The binder covers a mainly helical surface of an abasic site processing protein from Rhodospirillales, where hydrophobic and charged side chains lie side by side, bordered by loops. It is a nanobody of 118 residues, numbered sequentially along the chain and not by an antibody scheme. All structures and effects on binding described here come from computation, not experiment.

Target sequence: MCSRYEINGTFDEVVLRFDISAGAQMIETFGRMAEVRPTNRVPVITGPGQVTSLSWGLKVDWDNKPIINARSETLSEKPTFQPLLENRCLIPATAYFEWRKDGKLKIKTRIEPNKGALVGMAGLIDGDTFTVITCQPSPSIAHIHNRMPVILDQADEAAWLAPDNAFTDVAKLLAPYPDDQLQAEEVAPTAPKPSKQGDLFK

Starting nanobody: QVQLQESGGGLVQAGGSLRLSCAASGTISSFKLMGWYRQAPGKERELVAGILSSGSTLYADSVKSRFTISRDNAKNTVYLQMNSLKPEDTAVYYCAAVYYDNKPKYYWGQGTQVTVSS

Modelled complex:
């Protein structure tokens, strides 16, 4: 389950990266977010050039826990997600976290696309909440976890967000990120993750 | 190639005003953002104010309502009017022009010191 990610960009970097014009000033209130968790409110790109604050995790009547992921392989089949297929979003991120099992240990691992660039994860919106779409992992990170967030190629982001595109036109974009553009580094087992990272990465 | 030259910095008492100028040479017609960043000792460089290619303006929350960014396209110059200055505004101020070609490309001026005494 993809349950943690990072937004290590300033508000101007986010505005520039996603060509935001509507809601841009709101991003300033968030700053850098070293570790986004379920239920956190975060910047989400809800349409071309448009950003708002949404909470991570769909609320459903049949489960107390928010739904933070949606599997790309079954989106069209699940009653929870079928009504949301046209409510698409991008979630700004610079990295996400997974825990690799090593016997009894769970080793926190930071997975960074494209040398720490700001990327857009694909998501679905329900009201003031969102969920992250997941897929099978790229081969180089499959040993860490059996799922990854769908991270879109920048060239595909406009098509994903376009209100005139039906889900069937864009479903093919929900694919694993290019394997040669992922970097993974294990994180030291401490509660806080401070700013100086050089000694923790290999 | 774009070259940026800042001017207008200096020492001012709290509550005072300064106007920064940034003269650009070269081509600036295709920037995505042009504006002002600042860096205080021991801190990261941060956006103070910017003008997007759409014409929209951005301000850091700490300077909103006190600072005004403007642009004179005929002179290839960007200005920052800084009013009601506070000691917390003390920093080196850098003009920047930002282009986007798969990644942001920053062109920086050399910086101008602003010091606000209490």
């Amino acid at each position: 389950m993809c349950s943690r990610y990072e937004i290590n960009g300033t508000f101007d970097e986010v505005v520039l990266r996603f060509d935001i014009s509507a809601g841009a000033q709101m991003i300033e209130t968030f700053g850098r977010m070293a570790e986004v968790r379920p239920t956190n409110r975060v910047p989400v790109i809800t349409g071309p050039g448009q950003v708002t604050s949404l909470s991570w995790g769909l609320k459903v009547d049949w489960d107390n826990k928010p739904i933070i992921n949606a599997r790309s392989e079954t989106l069209s089949e699940k009653p929870t997600f079928q009504p949301l297929l046209e409510n698409r979003c991008l979630i700004p991120a610079t990295a996400y976290f997974e825990w690799r099992k090593d016997g009894k240990l769970k080793i926190k691992t930071r997975i960074e696309p494209n040398k720490g660039a700001l990327v857009g994860m694909a998501g679905l919106i329900d009201g003031d909440t969102f969920t992250v779409i997941t897929c099978q992992p790229s081969p180089s990170i499959a040993h860490i976890h059996n799922r990854m967030p769908v991270i879109l190629d920048q060239a595909d982001e406009a098509a994903w967000l376009a209100p005139d595109n039906a889900f069937t036109d864009v479903a093919k974009l929900l694919a694993p990120y290019p394997d040669d553009q992922l970097q993974a580094e294990e994180v030291a087992p401490t509660a806080p993750k401070p700013s100086k990272q050089g000694d923790l990465f290999k | 190639q774009v070259q940026l030259q800042e001017s207008g910095g200096g020492l001012v008492q709290a509550g005072g005003s300064l106007r920064l100028s940034c003269a650009a040479s070269g081509t600036i017609s295709s920037f995505k953002l042009m504006g002002w960043y600042r860096q205080a000792p021991g801190k990261e460089r941060e956006l103070v104010a910017g003008i997007l290619s759409s014409g929209s303006t951005l301000y850091a929350d700490s300077v909103k309502s006190r600072f005004t960014i403007s642009r004179d396209n005929a002179k290839n110059t960007v200005y920052l009017q800084m009013n009601s200055l506070k000691p917390e505004d003390t920093a080196v101020y850098y003009c920047a022009a930002v282009y986007y070609d798969n990644k942001p490309k920053y062109y920086w001026g050399q910086g101008t010191q602003v010091t606000v005494s209490s």

In the starting model, the nanobody's Lys32, Leu33, Val98 and Tyr100 gather around target Leu16, while Leu52 and Leu58 meet target Val15. Lys32 also forms a salt bridge with target Asp19, and framework Tyr37 hydrogen-bonds to target Asp12. All substitutions are in the nanobody, each made on the template, meaning the best design so far.

The first design combines Leu52→Phe, Thr57→Leu and Leu58→Tyr in CDR2, and its complex is predicted to bind more tightly than the starting one. Leu52 reached only target Val15, whereas Phe52 extends to Leu16 and Asp19. Tyr58 keeps target Val15 and Ala24 and adds Phe11. Position 57 stays peripheral, brushing target Ser21 instead of Gln25. Larger rings plausibly cover the hydrophobic patch better, but credit cannot be divided, and the pose also shifts: framework Leu47 leaves the target, while Lys32 and Asn102 gain hydrogen bonds. This design becomes the template.

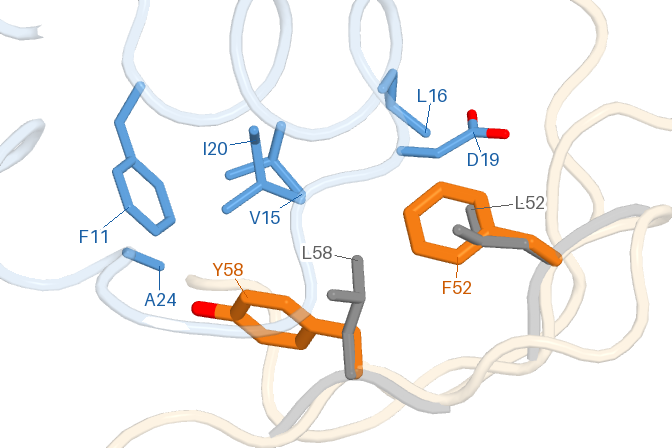
Leu52→Phe and Leu58→Tyr near target Phe11, Val15, Leu16 and Asp19, with the old binder laid onto the new pose, old side chains in gray, new ones in orange and target residues in blue. These views use one predicted model apiece and draw its polar contacts as dashes; the text follows the consensus of the predictions, so the two can differ.

Leu33→Ile in CDR1, with Asn102→Ser and Tyr106→Phe in CDR3, is likely to be strongly detrimental to binding. The variant cannot be placed reliably, so only the template's contacts offer clues. There, Leu33 rests against target Leu16, Asn102 engages target Asn114 and Ala117, and Tyr106 hydrogen-bonds to target Asp12. Phenylalanine lacks the hydroxyl for that bond, though the changed branching at 33 or shorter reach at 102 could also matter.

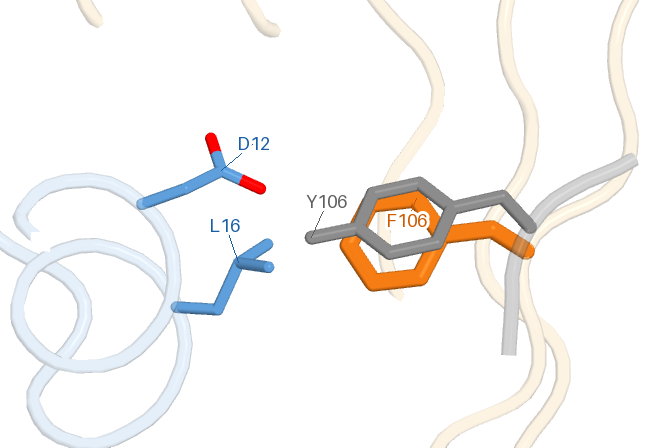
Tyr106→Phe near target Asp12 and Leu16, with the variant laid onto the template's pose.

For the variant with Tyr58→Asn, Val98→Met and Pro104→Arg, predicted binding strength shrinks sharply, and no dependable binding mode emerges. Asparagine removes the ring that covers target Phe11, Val15 and Ala24, and methionine may crowd target Leu16 where valine fits. Arginine might suit nearby target Glu13, but it replaces a proline that touches that residue and probably stiffens CDR3. The individual effects are unresolved.

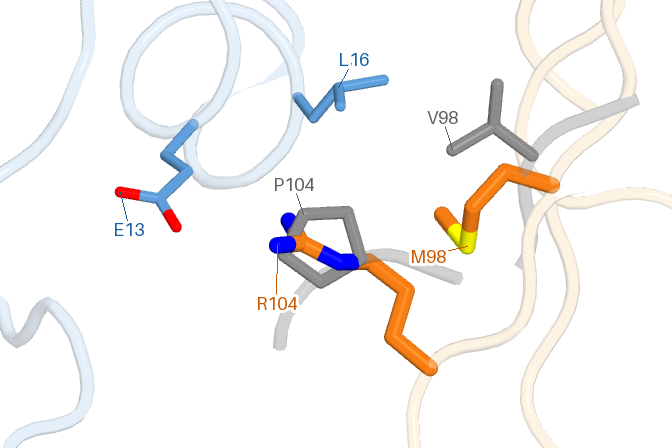
Val98→Met and Pro104→Arg near target Leu16 and Glu13, with the variant laid onto the template's pose.

The model's verdict on Tyr106→Trp alone is greatly impaired binding, with the nanobody's position left uncertain. Tyr106 both leans on target Asp12 and hydrogen-bonds to it. Tryptophan is also aromatic and can donate a hydrogen bond, but its wider ring and differently placed donor presumably fit poorly.

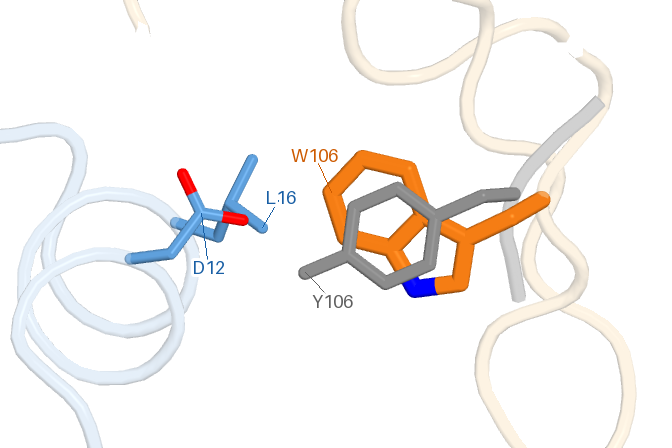
Tyr106→Trp near target Asp12 and Leu16, with the variant laid onto the template's pose.

With Lys32→Leu and Phe52→Leu, the complex is predicted to bind far less tightly than the template, and has no well-defined arrangement. Leucine at 32 can supply neither the salt bridge to target Asp19 nor the side-chain hydrogen bond to the backbone of target Leu16. Leucine at 52 gives up the ring spanning target Val15, Leu16 and Asp19. The starting design docks with Leu52, which casts some suspicion on the lost lysine.

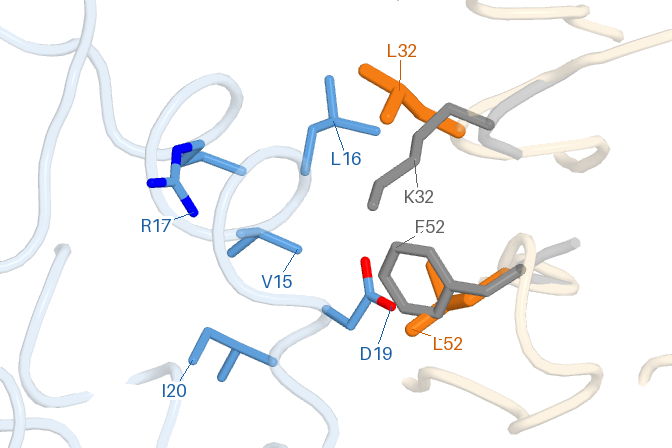
Lys32→Leu and Phe52→Leu near target Val15, Leu16 and Asp19, with the variant laid onto the template's pose.

Tyr58→Phe with Tyr106→Val is expected to harm binding severely, and the modelled placement is again unreliable. Phe58 retains a ring for target Phe11, Val15 and Ala24, whereas Val106 has neither the reach nor the hydroxyl that tyrosine offers target Asp12. Position 106 is the likelier cause, although this pair does not isolate it.

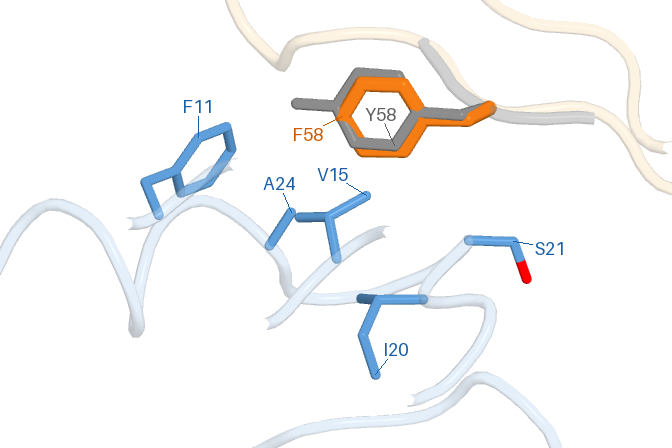
Tyr58→Phe near target Phe11, Val15 and Ala24, with the variant laid onto the template's pose.

For Phe52→Leu, Leu57→Ile and Tyr106→Leu together, computed binding strength falls steeply, leaving no trustworthy complex. Leu57 only grazes target Ser21, so its replacement seems least important. The other substitutions remove aromatic rings from beside target Val15 and Asp12, and either could be costly.

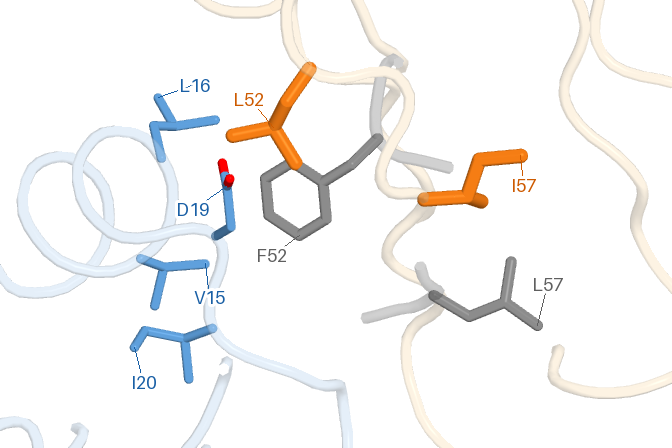
Phe52→Leu and Leu57→Ile, shown with target Val15, Leu16, Asp19 and Ile20.

Tyr106→Leu by itself gives much poorer modelled binding and no settled orientation. This substitution is therefore sufficient for a large predicted loss, and could account for the preceding result. A purely hydrophobic side chain appears to be a poor replacement for tyrosine beside the carboxylate of target Asp12.

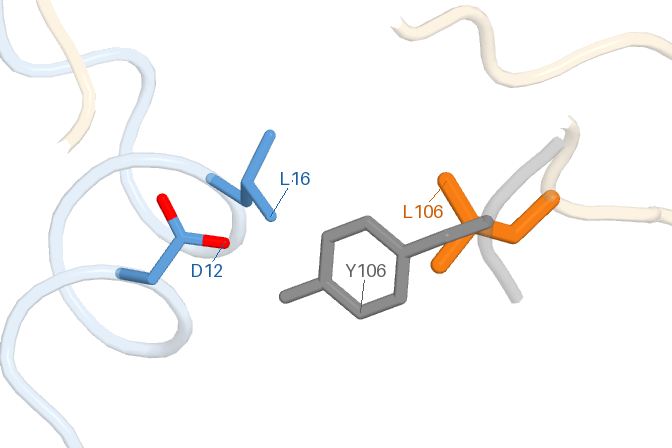
Tyr106→Leu near target Asp12 and Leu16, with the variant laid onto the template's pose.

The complex carrying Ser54→Gln in CDR2 and Tyr100→Phe in CDR3 is predicted to bind more tightly than the template. Ser54 scarcely reached target Asp19, while the longer Gln54 lies against it and forms a hydrogen bond. Phe100 keeps tyrosine's contacts with target Leu16 and Arg17, suggesting that the hydroxyl is dispensable. This comparison cannot separate their contributions, and both enter the template.

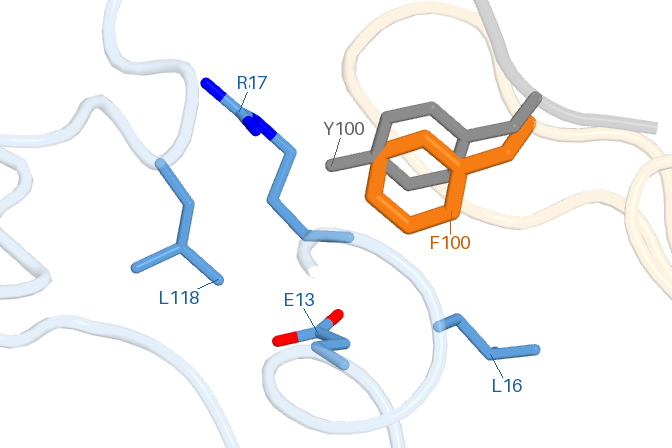
Tyr100→Phe near target Glu13, Leu16, Arg17 and Leu118.

Leu33→Tyr is likely to be very damaging to binding, and the model finds no convincing fit. Leu33 belongs to the cluster around target Leu16. That space is probably too confined for a long aromatic side chain with a polar tip.

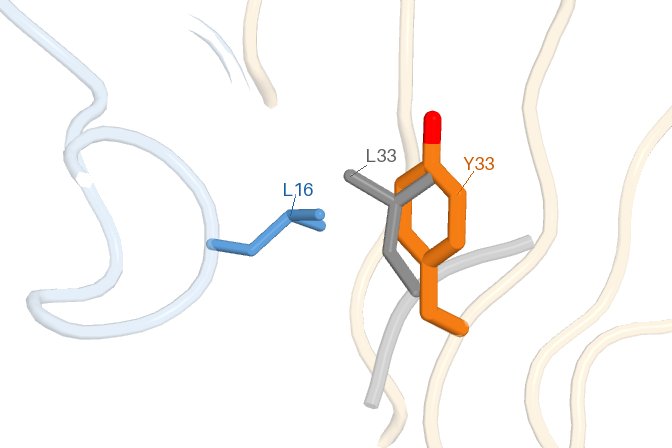
Leu33→Tyr beside target Leu16, with the variant laid onto the template's pose.

For Phe100→Tyr with Asn102→Gly, expected binding strength drops markedly, and the docking becomes ambiguous. Tyrosine at 100 sat against target Leu16 and Arg17 in earlier templates, so glycine is the stronger suspect. It removes the side chain touching target Ala117 and may make CDR3 too flexible.

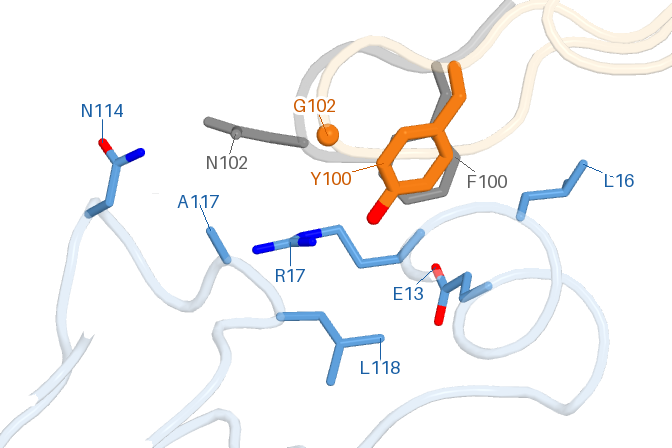
Phe100→Tyr and Asn102→Gly near target Leu16, Arg17, Asn114 and Ala117.

Met34→Val in CDR1, Gln54→Ser and Tyr99→Glu in CDR3 together leave modelled binding essentially unaltered. Neither 34 nor 99 consistently touches the target, before or after. Ser54 hydrogen-bonds to target Asp19 but loses glutamine's packing. Elsewhere, Tyr37 and Tyr106 lose their hydrogen bonds to target Asp12, so those bonds may not be indispensable, or a gain may offset their loss. The template is unchanged.

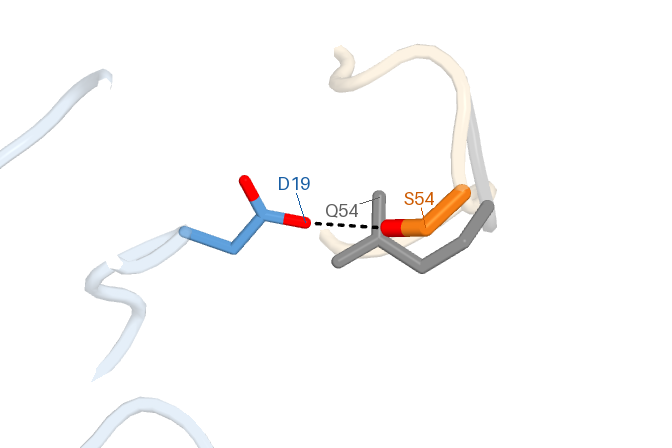
Gln54→Ser beside target Asp19.

With Met34→Val alone, the complex is predicted to bind more tightly than the template. Neither side chain makes lasting contact with the target, so contacts do not explain the gain. Position 34 usually points into a nanobody's core, and valine might adjust the support for Lys32 and Leu33. Val34 is carried forward.

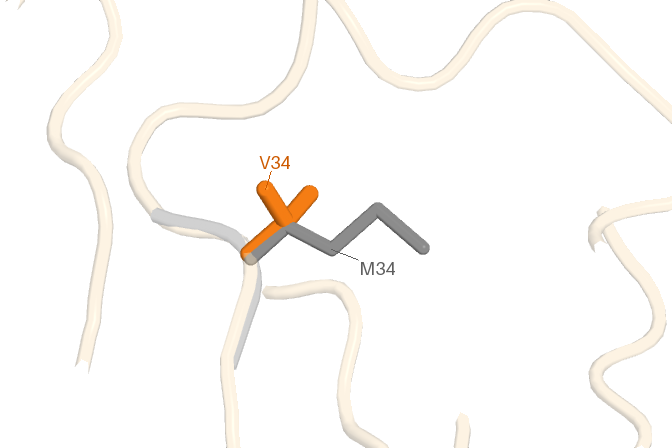
Met34→Val, with no target residue close enough to be drawn.

Ser53→Arg in CDR2 is expected to be highly detrimental to binding, with no credible placement on the target. Ser53 has no persistent target contact, so the cause is unclear. A long, charged side chain might disturb the loop that presents Phe52.

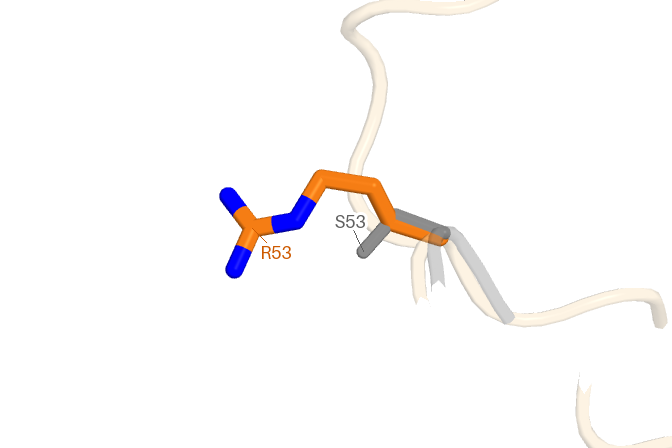
Ser53→Arg, with the variant laid onto the template's pose and no target residue close enough to be drawn.

For the Gln54→Ser variant, predicted binding strength holds roughly steady. Serine keeps a hydrogen bond to target Asp19, and glutamine's extra packing seems to add little. This suggests that Phe100 supplied more of the earlier paired gain, and that Glu99 may have masked the benefit of Val34. The template retains Gln54.

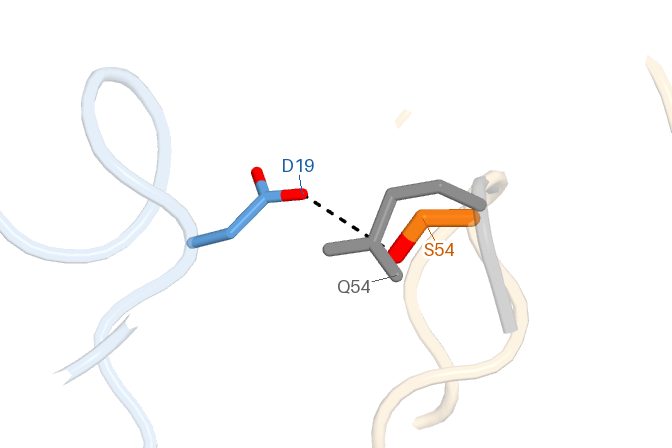
Gln54→Ser next to target Asp19.

The best design overall carries Met34→Val, Leu52→Phe, Ser54→Gln, Thr57→Leu, Leu58→Tyr and Tyr100→Phe. It is predicted to bind far better than the starting nanobody, although confidence in its modelled interface is only moderate.

Final nanobody: QVQLQESGGGLVQAGGSLRLSCAASGTISSFKLVGWYRQAPGKERELVAGIFSQGSLYYADSVKSRFTISRDNAKNTVYLQMNSLKPEDTAVYYCAAVYFDNKPKYYWGQGTQVTVSS

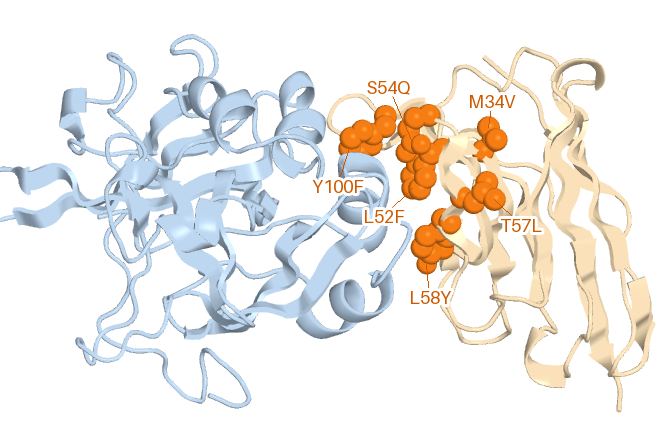
The whole final complex, with the target in pale blue, the binder in pale orange and side chains that differ from the start as orange spheres.

The predictions favor a closely fitted hydrophobic cover over target Val15 and Leu16, formed by the binder's Leu33 and Val98 and the rings of Phe52, Tyr58 and Phe100. Around it, the target's acidic residues take polar or positive partners: Tyr37 and Tyr106 for Asp12, Lys103 for Glu13, and Lys32 with glutamine or serine at 54 for Asp19. Valine is preferred to methionine at binder position 34, away from the interface. The clearest things to avoid are tryptophan or leucine at 106, tyrosine at 33 and arginine at 53. Keeping Lys32, Asn102 and Pro104 also looks prudent, though that evidence comes only from combined substitutions.